# Building a Binder for an Invasion Associated Locus B Family Protein

What surface does the binder cover? It lies over a face of β-strands rich in aromatic and aliphatic side chains, bordered by loops that carry acidic residues. The target is an invasion associated locus B family protein from an Alphaproteobacteria bacterium, and the sequence used may be one domain of it. The binder is a 65-residue helical miniprotein.

Target sequence: MDISSFRARILPRGLAEAALALGSLAVAAAATAAPQLLGNFDRWDAYKSTEAQGVVCYVVAEPQSKEPAGAKRDPVFLVINTWPAKSIKHQPNVQIGYPFKDGSEASAQVGSDKFSFFTQGESAWIKANEDEVRFVEALKNGSEVTIQGVSRRGTLTTDTYALKGISSALQKAEEACK

Starting binder: MSIMQKYIERLKQVKDREEALEVMFEFMRQLPPDSPEYRQIKELYLSVYFSGGDDDFIAYLKDYA

Computed backbone of the complex, before any changes:
Amino acid sequence: MDISSFRARILPRGLAEAALALGSLAVAAAATAAPQLLGNFDRWDAYKSTEAQGVVCYVVAEPQSKEPAGAKRDPVFLVINTWPAKSIKHQPNVQIGYPFKDGSEASAQVGSDKFSFFTQGESAWIKANEDEVRFVEALKNGSEVTIQGVSRRGTLTTDTYALKGISSALQKAEEACK
Amino acid sequence: MSIMQKYIERLKQVKDREEALEVMFEFMRQLPPDSPEYRQIKELYLSVYFSGGDDDFIAYLKDYA
């Protein structure tokens, strides 16, 4: 998966600004351009976004703890997205908050279940669809997931995500993107 | 000038997606993670992350601000 695949159309700006100039319903135009919060489910938030290539729905959380503590990092997220127009369902993506060491893998562990992620830049994905399905099922049945990565300088990080709420968030996102 | 006003002014000056993301990260790091301001920037970042439209995204940011 290539980050450039996020190319999508944002609502034309002229129409939104014209609505603002008329002093009516500019909020509606802005709402169609920005992601719609579907709900908060403990640490998991569900969103729907309308893109040029169709709707995309996703759930996102930040880790409850990051090791080593206090390190300067870009924001860290675990995301699971569904984009029907691109035949993507429940695709996990890790934003680790630093450039991964070239050629390294990231790993996730839910209880005794382990999963490998290939890395590119600051992002990580699971390669095989069967493993994506297995991972999402583990997330729905677990209490925490730990994600480990190694930086370009060799620093090992361990990020722990609470999983309470993820099943409800995923259900909400799935309903919105049917 | 408020932190969000500074953020908006910086976004108007970005030339590409990478610069936009750098601005978003810089300001997110300055905000409490539970603040409405942090959430607003995070939502835009995630929208851009899944949208993938560099040229259209930059035009949107400048119009949004």

How does the starting design sit there? Its third helix does most of the work. The binder's Phe50 reaches the target's Tyr58, Val79 and Asn81, and the binder's Lys42 pairs with the target's Glu62. The second helix meets the target's Asp74 and Pro75.

How far can the answers be trusted? The structures and the outcomes alike are a model's computed predictions; nothing here has been measured in a laboratory. Each trial starts from the best design so far.

## 1. F25R

I'd be very thankful if you could tell me whether the F25R variant, on the binder's second helix, loses or gains affinity relative to the starting design. It is predicted to gain affinity, by a large margin, and it becomes the best design so far. Phe25 rests on the target's Asp74 and Pro75. Arg25 keeps both contacts and adds salt bridges to Asp74 and Glu122. A positive charge probably suits this acidic patch better than a neutral ring does, though the whole pose also shifts.

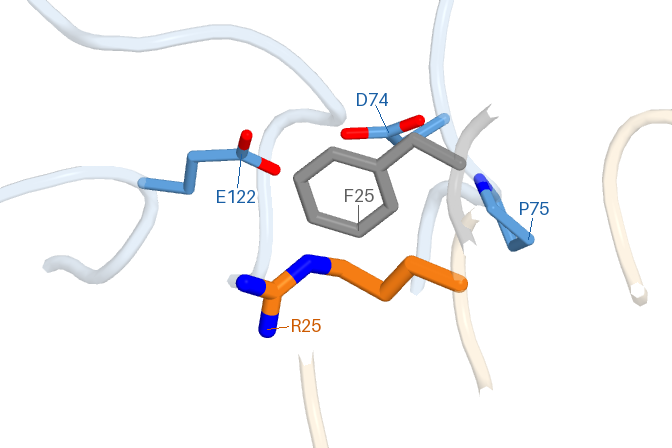
Close-up of F25R, with the old side chain in gray, the new one in orange and the target's Asp74, Pro75 and Glu122 in blue. Here and below, any dashes link polar atoms that lie close in one sampled model; the text follows the consensus of the predictions, so the two can differ.

## 2. E43G

Does E43G, in the middle of the third helix, weaken or strengthen binding to the target? It strengthens it, the model predicts, and the swap is carried forward. Glu43 packs against the target's Pro35 and Tyr47 and hydrogen-bonds to Tyr47; Gly43 gives up nearly all of that. In exchange, the binder's Arg39 gains contacts with the target's Asn40 and Asp45 and a backbone hydrogen bond to Tyr47. Perhaps removing the bulk lets the helix settle better, but Arg25 also loses its salt bridge to Glu122, so the gain has a cost.

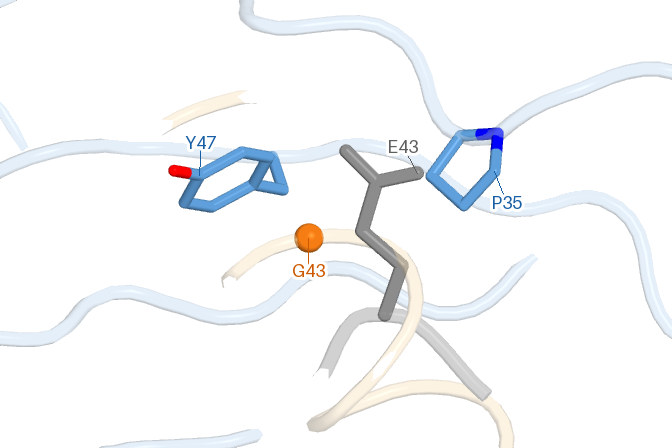
Close-up of E43G with the target's Pro35 and Tyr47.

## 3. Y60M

What's the verdict on Y60M, in the fourth helix? Neutral: predicted binding is about unchanged, and the best design so far keeps Tyr60. That tyrosine lies against the target's Thr32 and Ala33, whereas Met60 makes no lasting contact. Elsewhere, small gains by the binder's Met28 and Tyr45 accompany a loss by Leu46. The likely reading is that Tyr60's contacts contribute little.

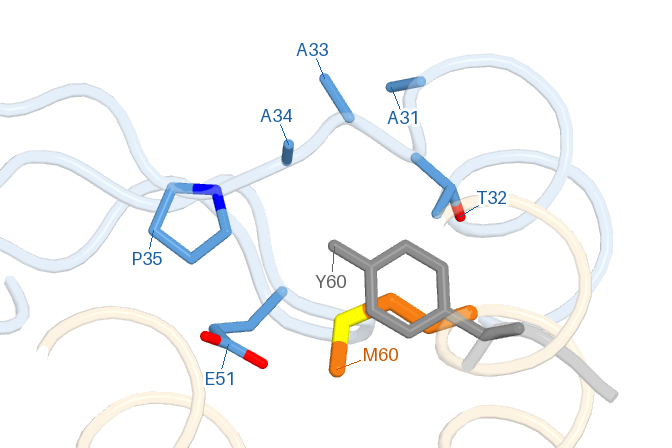
Close-up of Y60M with the target's Ala31, Thr32, Ala33, Ala34, Pro35 and Glu51.

## 4. D56M

Tell me whether D56M, also in the fourth helix, leaves the binder binding the target better or worse than the best design so far. Neither; predicted binding looks about equal, and Asp56 stays. Asp56 touches the target's Ala28, and Met56 touches neighbouring Val27 instead. One small contact replaces another, while three contacts made by the third helix disappear. Why those losses don't show in the outcome is not clear from the contacts.

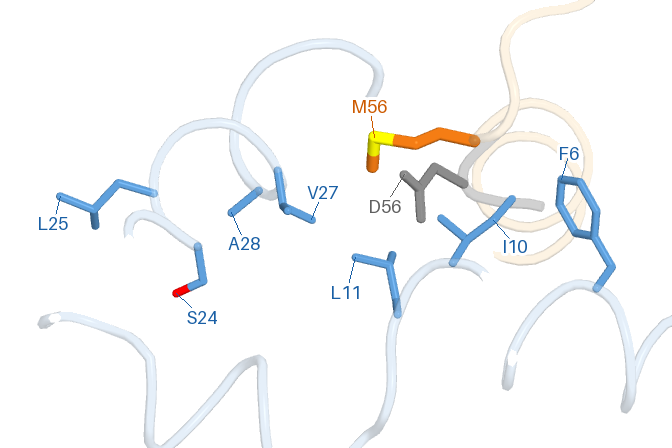
Close-up of D56M with the target's Phe6, Ile10, Leu11, Ser24, Leu25, Val27 and Ala28.

## 5. L46V

I'd be very thankful if you could tell me whether the L46V variant, in the third helix, loses or gains affinity relative to the best design so far. It gains affinity in the prediction, clearly, and becomes the new best. Leu46 packs against the target's Tyr58, Val60 and Phe77. Val46 keeps all three, adds Val79, and its backbone hydrogen-bonds to Gln95. A smaller greasy side chain seems to fit this apolar patch more fully. The binder's Tyr49 also gains a hydrogen bond to Glu122, while Arg29 loses its salt bridge to Asp74.

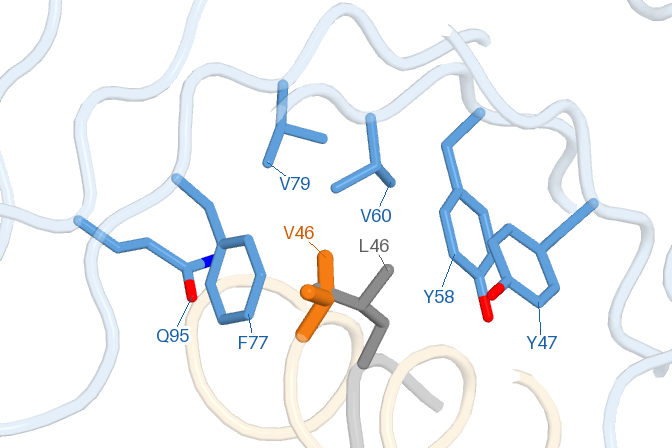
Close-up of L46V with the target's Tyr47, Tyr58, Val60, Phe77, Val79 and Gln95.

## 6. G52T

Does G52T, in the loop after the third helix, weaken or strengthen binding to the target? Neither; it's predicted to hold steady, and Gly52 is kept. The glycine only grazes the target's Phe6 and Arg7, and Thr52 only grazes Pro12. With so little contact before or after, there is probably little here for a side chain to change.

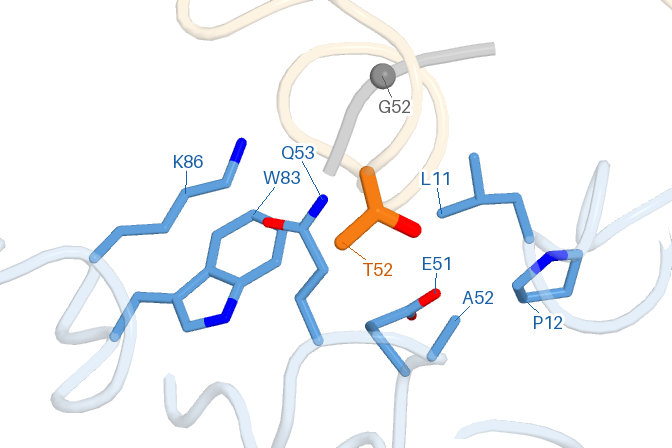
Close-up of G52T, with the old binder laid onto the new pose, and the target's Leu11, Pro12, Glu51, Ala52, Gln53, Trp83 and Lys86.

## 7. G43I

What's the verdict on G43I, which returns a side chain to the third helix? Unfavourable, with much weaker predicted binding, so Gly43 remains. Ile43 does pack on the target's Pro35 and Tyr47, but the backbone hydrogen bond from position 43 to Tyr58 is gone. The binder's Arg39 loses its contact with Leu37 and its backbone hydrogen bond to Tyr47, and Lys42 loses Tyr47. Bulk at this position appears to cost more than its own contacts repay, which also fits the earlier change from glutamate.

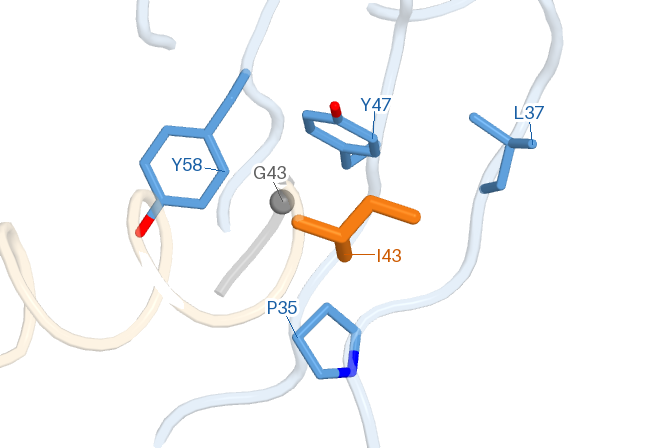
Close-up of G43I with the target's Pro35, Leu37, Tyr47 and Tyr58.

## 8. Y64F

Tell me whether Y64F, near the end of the fourth helix, leaves the binder binding the target better or worse than the best design so far. Neither; the model rates the two about equal, and Tyr64 stays. The swap removes only a hydroxyl group. Phe64 packs on the target's Ala34, which Tyr64 merely skims, but one contact with so small a residue probably adds little.

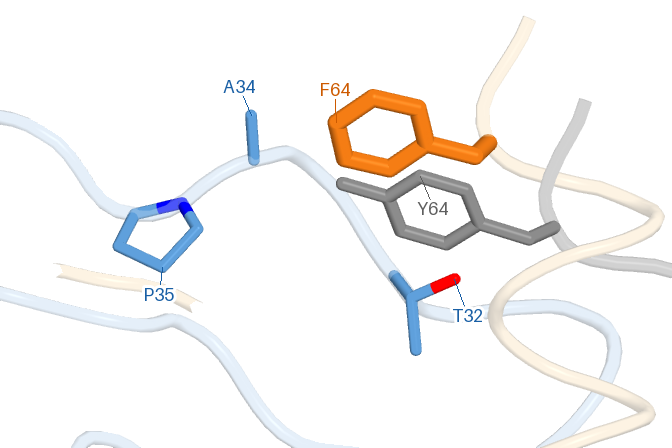
Close-up of Y64F with the target's Thr32, Ala34 and Pro35.

## 9. S51A

I'd be very thankful if you could tell me whether the S51A variant, at the end of the third helix, loses or gains affinity relative to the best design so far. Neither gain nor loss is predicted, and Ser51 is retained. Serine and alanine both pack on the target's Trp83, so the serine's hydroxyl seems dispensable. The binder's Tyr49 loses its hydrogen bond to Glu122, yet the prediction barely moves.

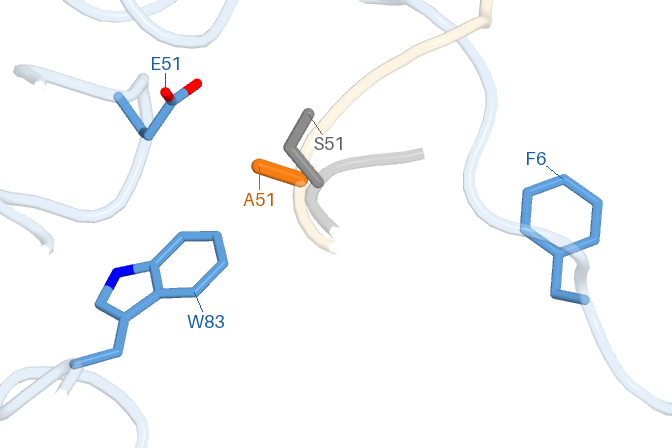
Close-up of S51A with the target's Phe6, Glu51 and Trp83.

## 10. R39I

Does R39I, in the third helix, weaken or strengthen binding to the target? Neither, by the model's estimate; binding is steady and Arg39 stays. The arginine touches the target's Leu37 and Asn40 and forms a salt bridge with Asp45. Ile39 gives up the charge pairing and Asn40 but keeps Leu37, packs on Tyr47, and retains the backbone hydrogen bond to Tyr47. Apolar contact may make up for the lost charge.

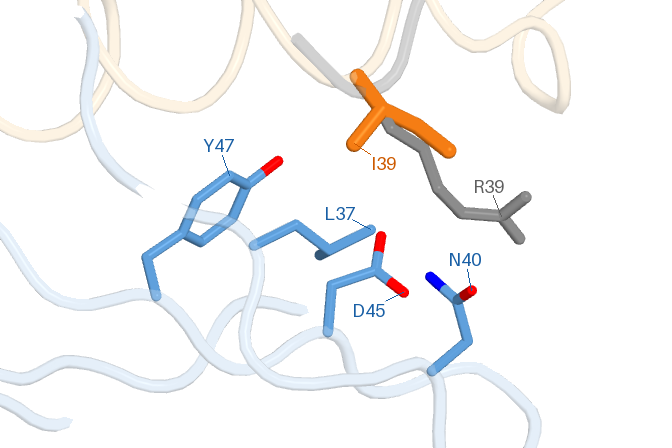
Close-up of R39I with the target's Leu37, Asn40, Asp45 and Tyr47.

## 11. D56A

What's the verdict on D56A, a second swap at this fourth-helix position? Neutral. Predicted binding is about unchanged, and Asp56 is kept. In the current pose Asp56 only brushes the target's Arg9, and Ala56 has no lasting contact. Despite the opposite charges, no salt bridge forms here, so there is probably little to lose.

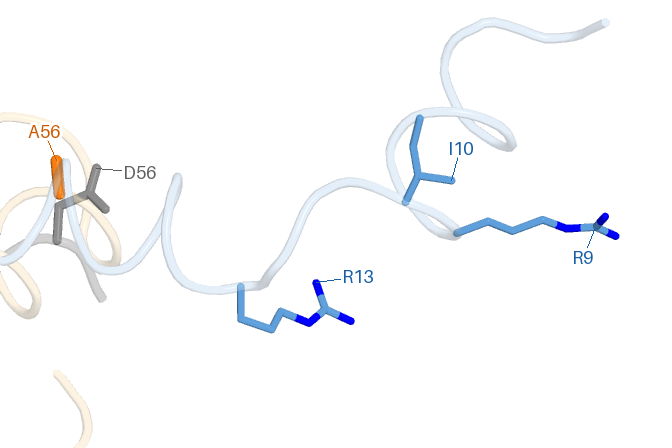
Close-up of D56A with the target's Arg9, Ile10 and Arg13.

## 12. D54S

Tell me whether D54S, in the loop before the fourth helix, leaves the binder binding the target better or worse than the best design so far. Neither; binding is predicted to be about equal, and Asp54 stays. Asp54 grazes the target's Arg9, and Ser54 loses even that. The binder's Tyr49 again lets go of Glu122 without a visible penalty, which suggests that this hydrogen bond matters little by itself.

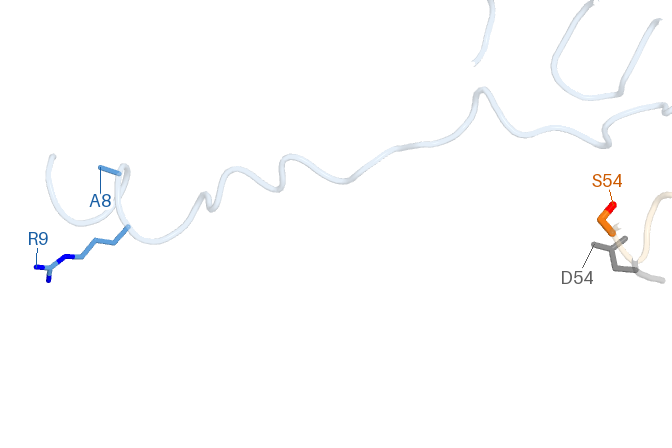
Close-up of D54S with the target's Ala8 and Arg9.

## 13. D54E

I'd be very thankful if you could tell me whether the D54E variant, which keeps the negative charge but lengthens the side chain, loses or gains affinity relative to the best design so far. Neither, as far as the model can tell, so Asp54 remains. Glu54 finds no steady partner on the target, and the light touch on Arg9 is lost. The extra reach evidently secures no contact in this pose.

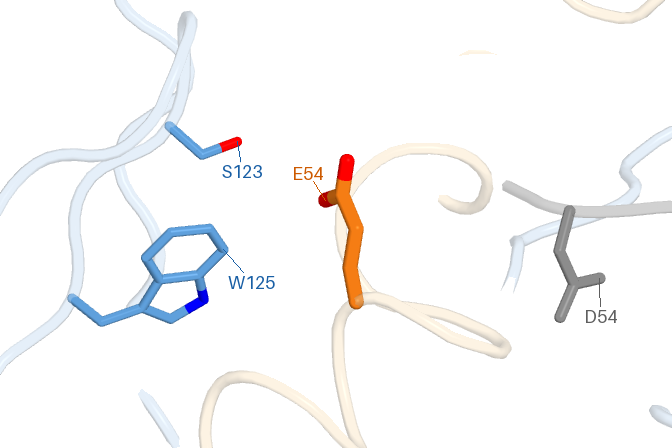
Close-up of D54E, with the old binder laid onto the new pose, and the target's Ser123 and Trp125.

## 14. D56V

Does D56V weaken or strengthen binding to the target? Neither; the predicted binding is steady, and Asp56 is kept. Val56 makes no lasting contact, just like Ala56. Methionine, alanine and valine have now all left the prediction about where it was, so this position looks tolerant.

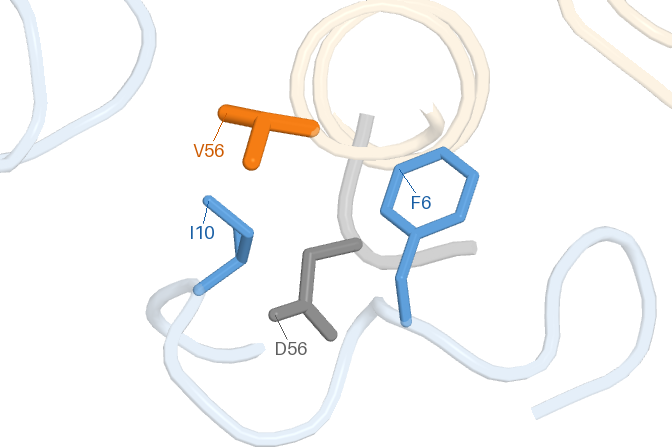
Close-up of D56V, with the old binder laid onto the new pose, and the target's Phe6 and Ile10.

## 15. Y45L

What's the verdict on Y45L, in the third helix? Unfavourable, with plainly weaker predicted binding, so Tyr45 stays. Leu45 still packs on the target's Pro75 and Phe77, so the list of direct contacts doesn't explain the drop. An aromatic ring may simply suit Phe77 better. Nearby, Arg39 loses Leu37, and the backbone of Val46 loses its hydrogen bond to Gln95.

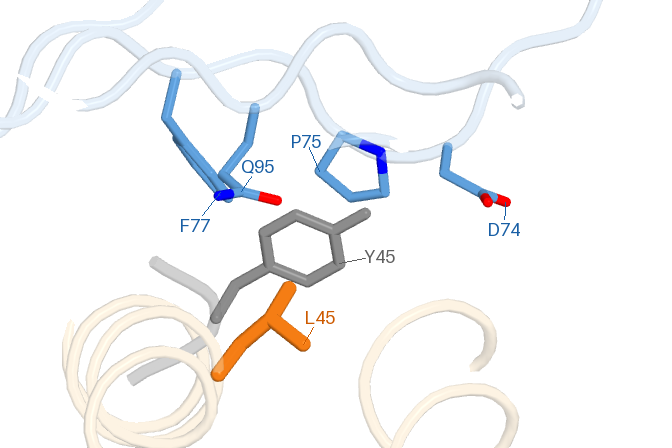
Close-up of Y45L with the target's Asp74, Pro75, Phe77 and Gln95.

## What does this target want from a binder?

Which design finishes on top? It is the one carrying F25R/E43G/L46V, predicted to bind far better than the starting design, with a confidently modelled interface.

Final binder: MSIMQKYIERLKQVKDREEALEVMREFMRQLPPDSPEYRQIKGLYVSVYFSGGDDDFIAYLKDYA

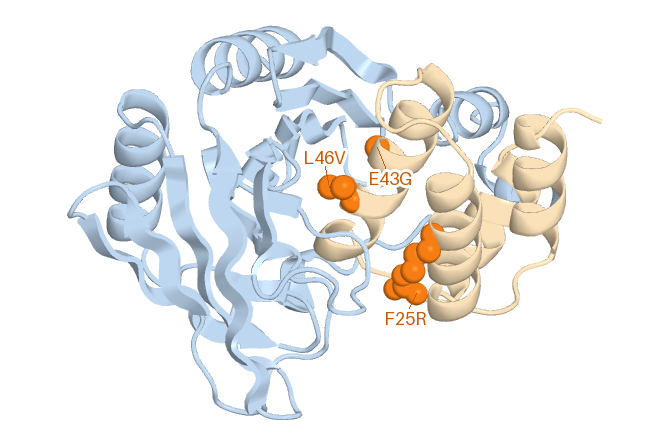
The whole final complex, with the target in pale blue, the binder in pale orange and the side chains that differ from the start shown as orange spheres.

Which positions carry the interface? Mostly the third helix, helped by the second. The predictions favor arginine at position 25, beside the target's Asp74, and a compact apolar residue at 46, where valine outdoes leucine against Tyr58, Val60, Phe77 and Val79. They favor tyrosine over leucine at 45, near Pro75 and Phe77. Phe50 lies on Val56, Tyr58, Val79 and Asn81, and Lys42 pairs with Asp45 and Glu62; neither was varied, so their importance is only inferred from their contacts.

What should be avoided? Above all, side-chain bulk at position 43: glycine is predicted to beat both glutamate and isoleucine, even though each of them makes more side-chain contact. Position 39 accepts arginine or isoleucine. Swaps at 51, 52, 54, 56, 60 and 64 hardly alter the prediction, so those places offer freedom more than affinity. The broader lesson is that counting contacts is not enough: what a swap does to its neighbours can matter as much as what it touches.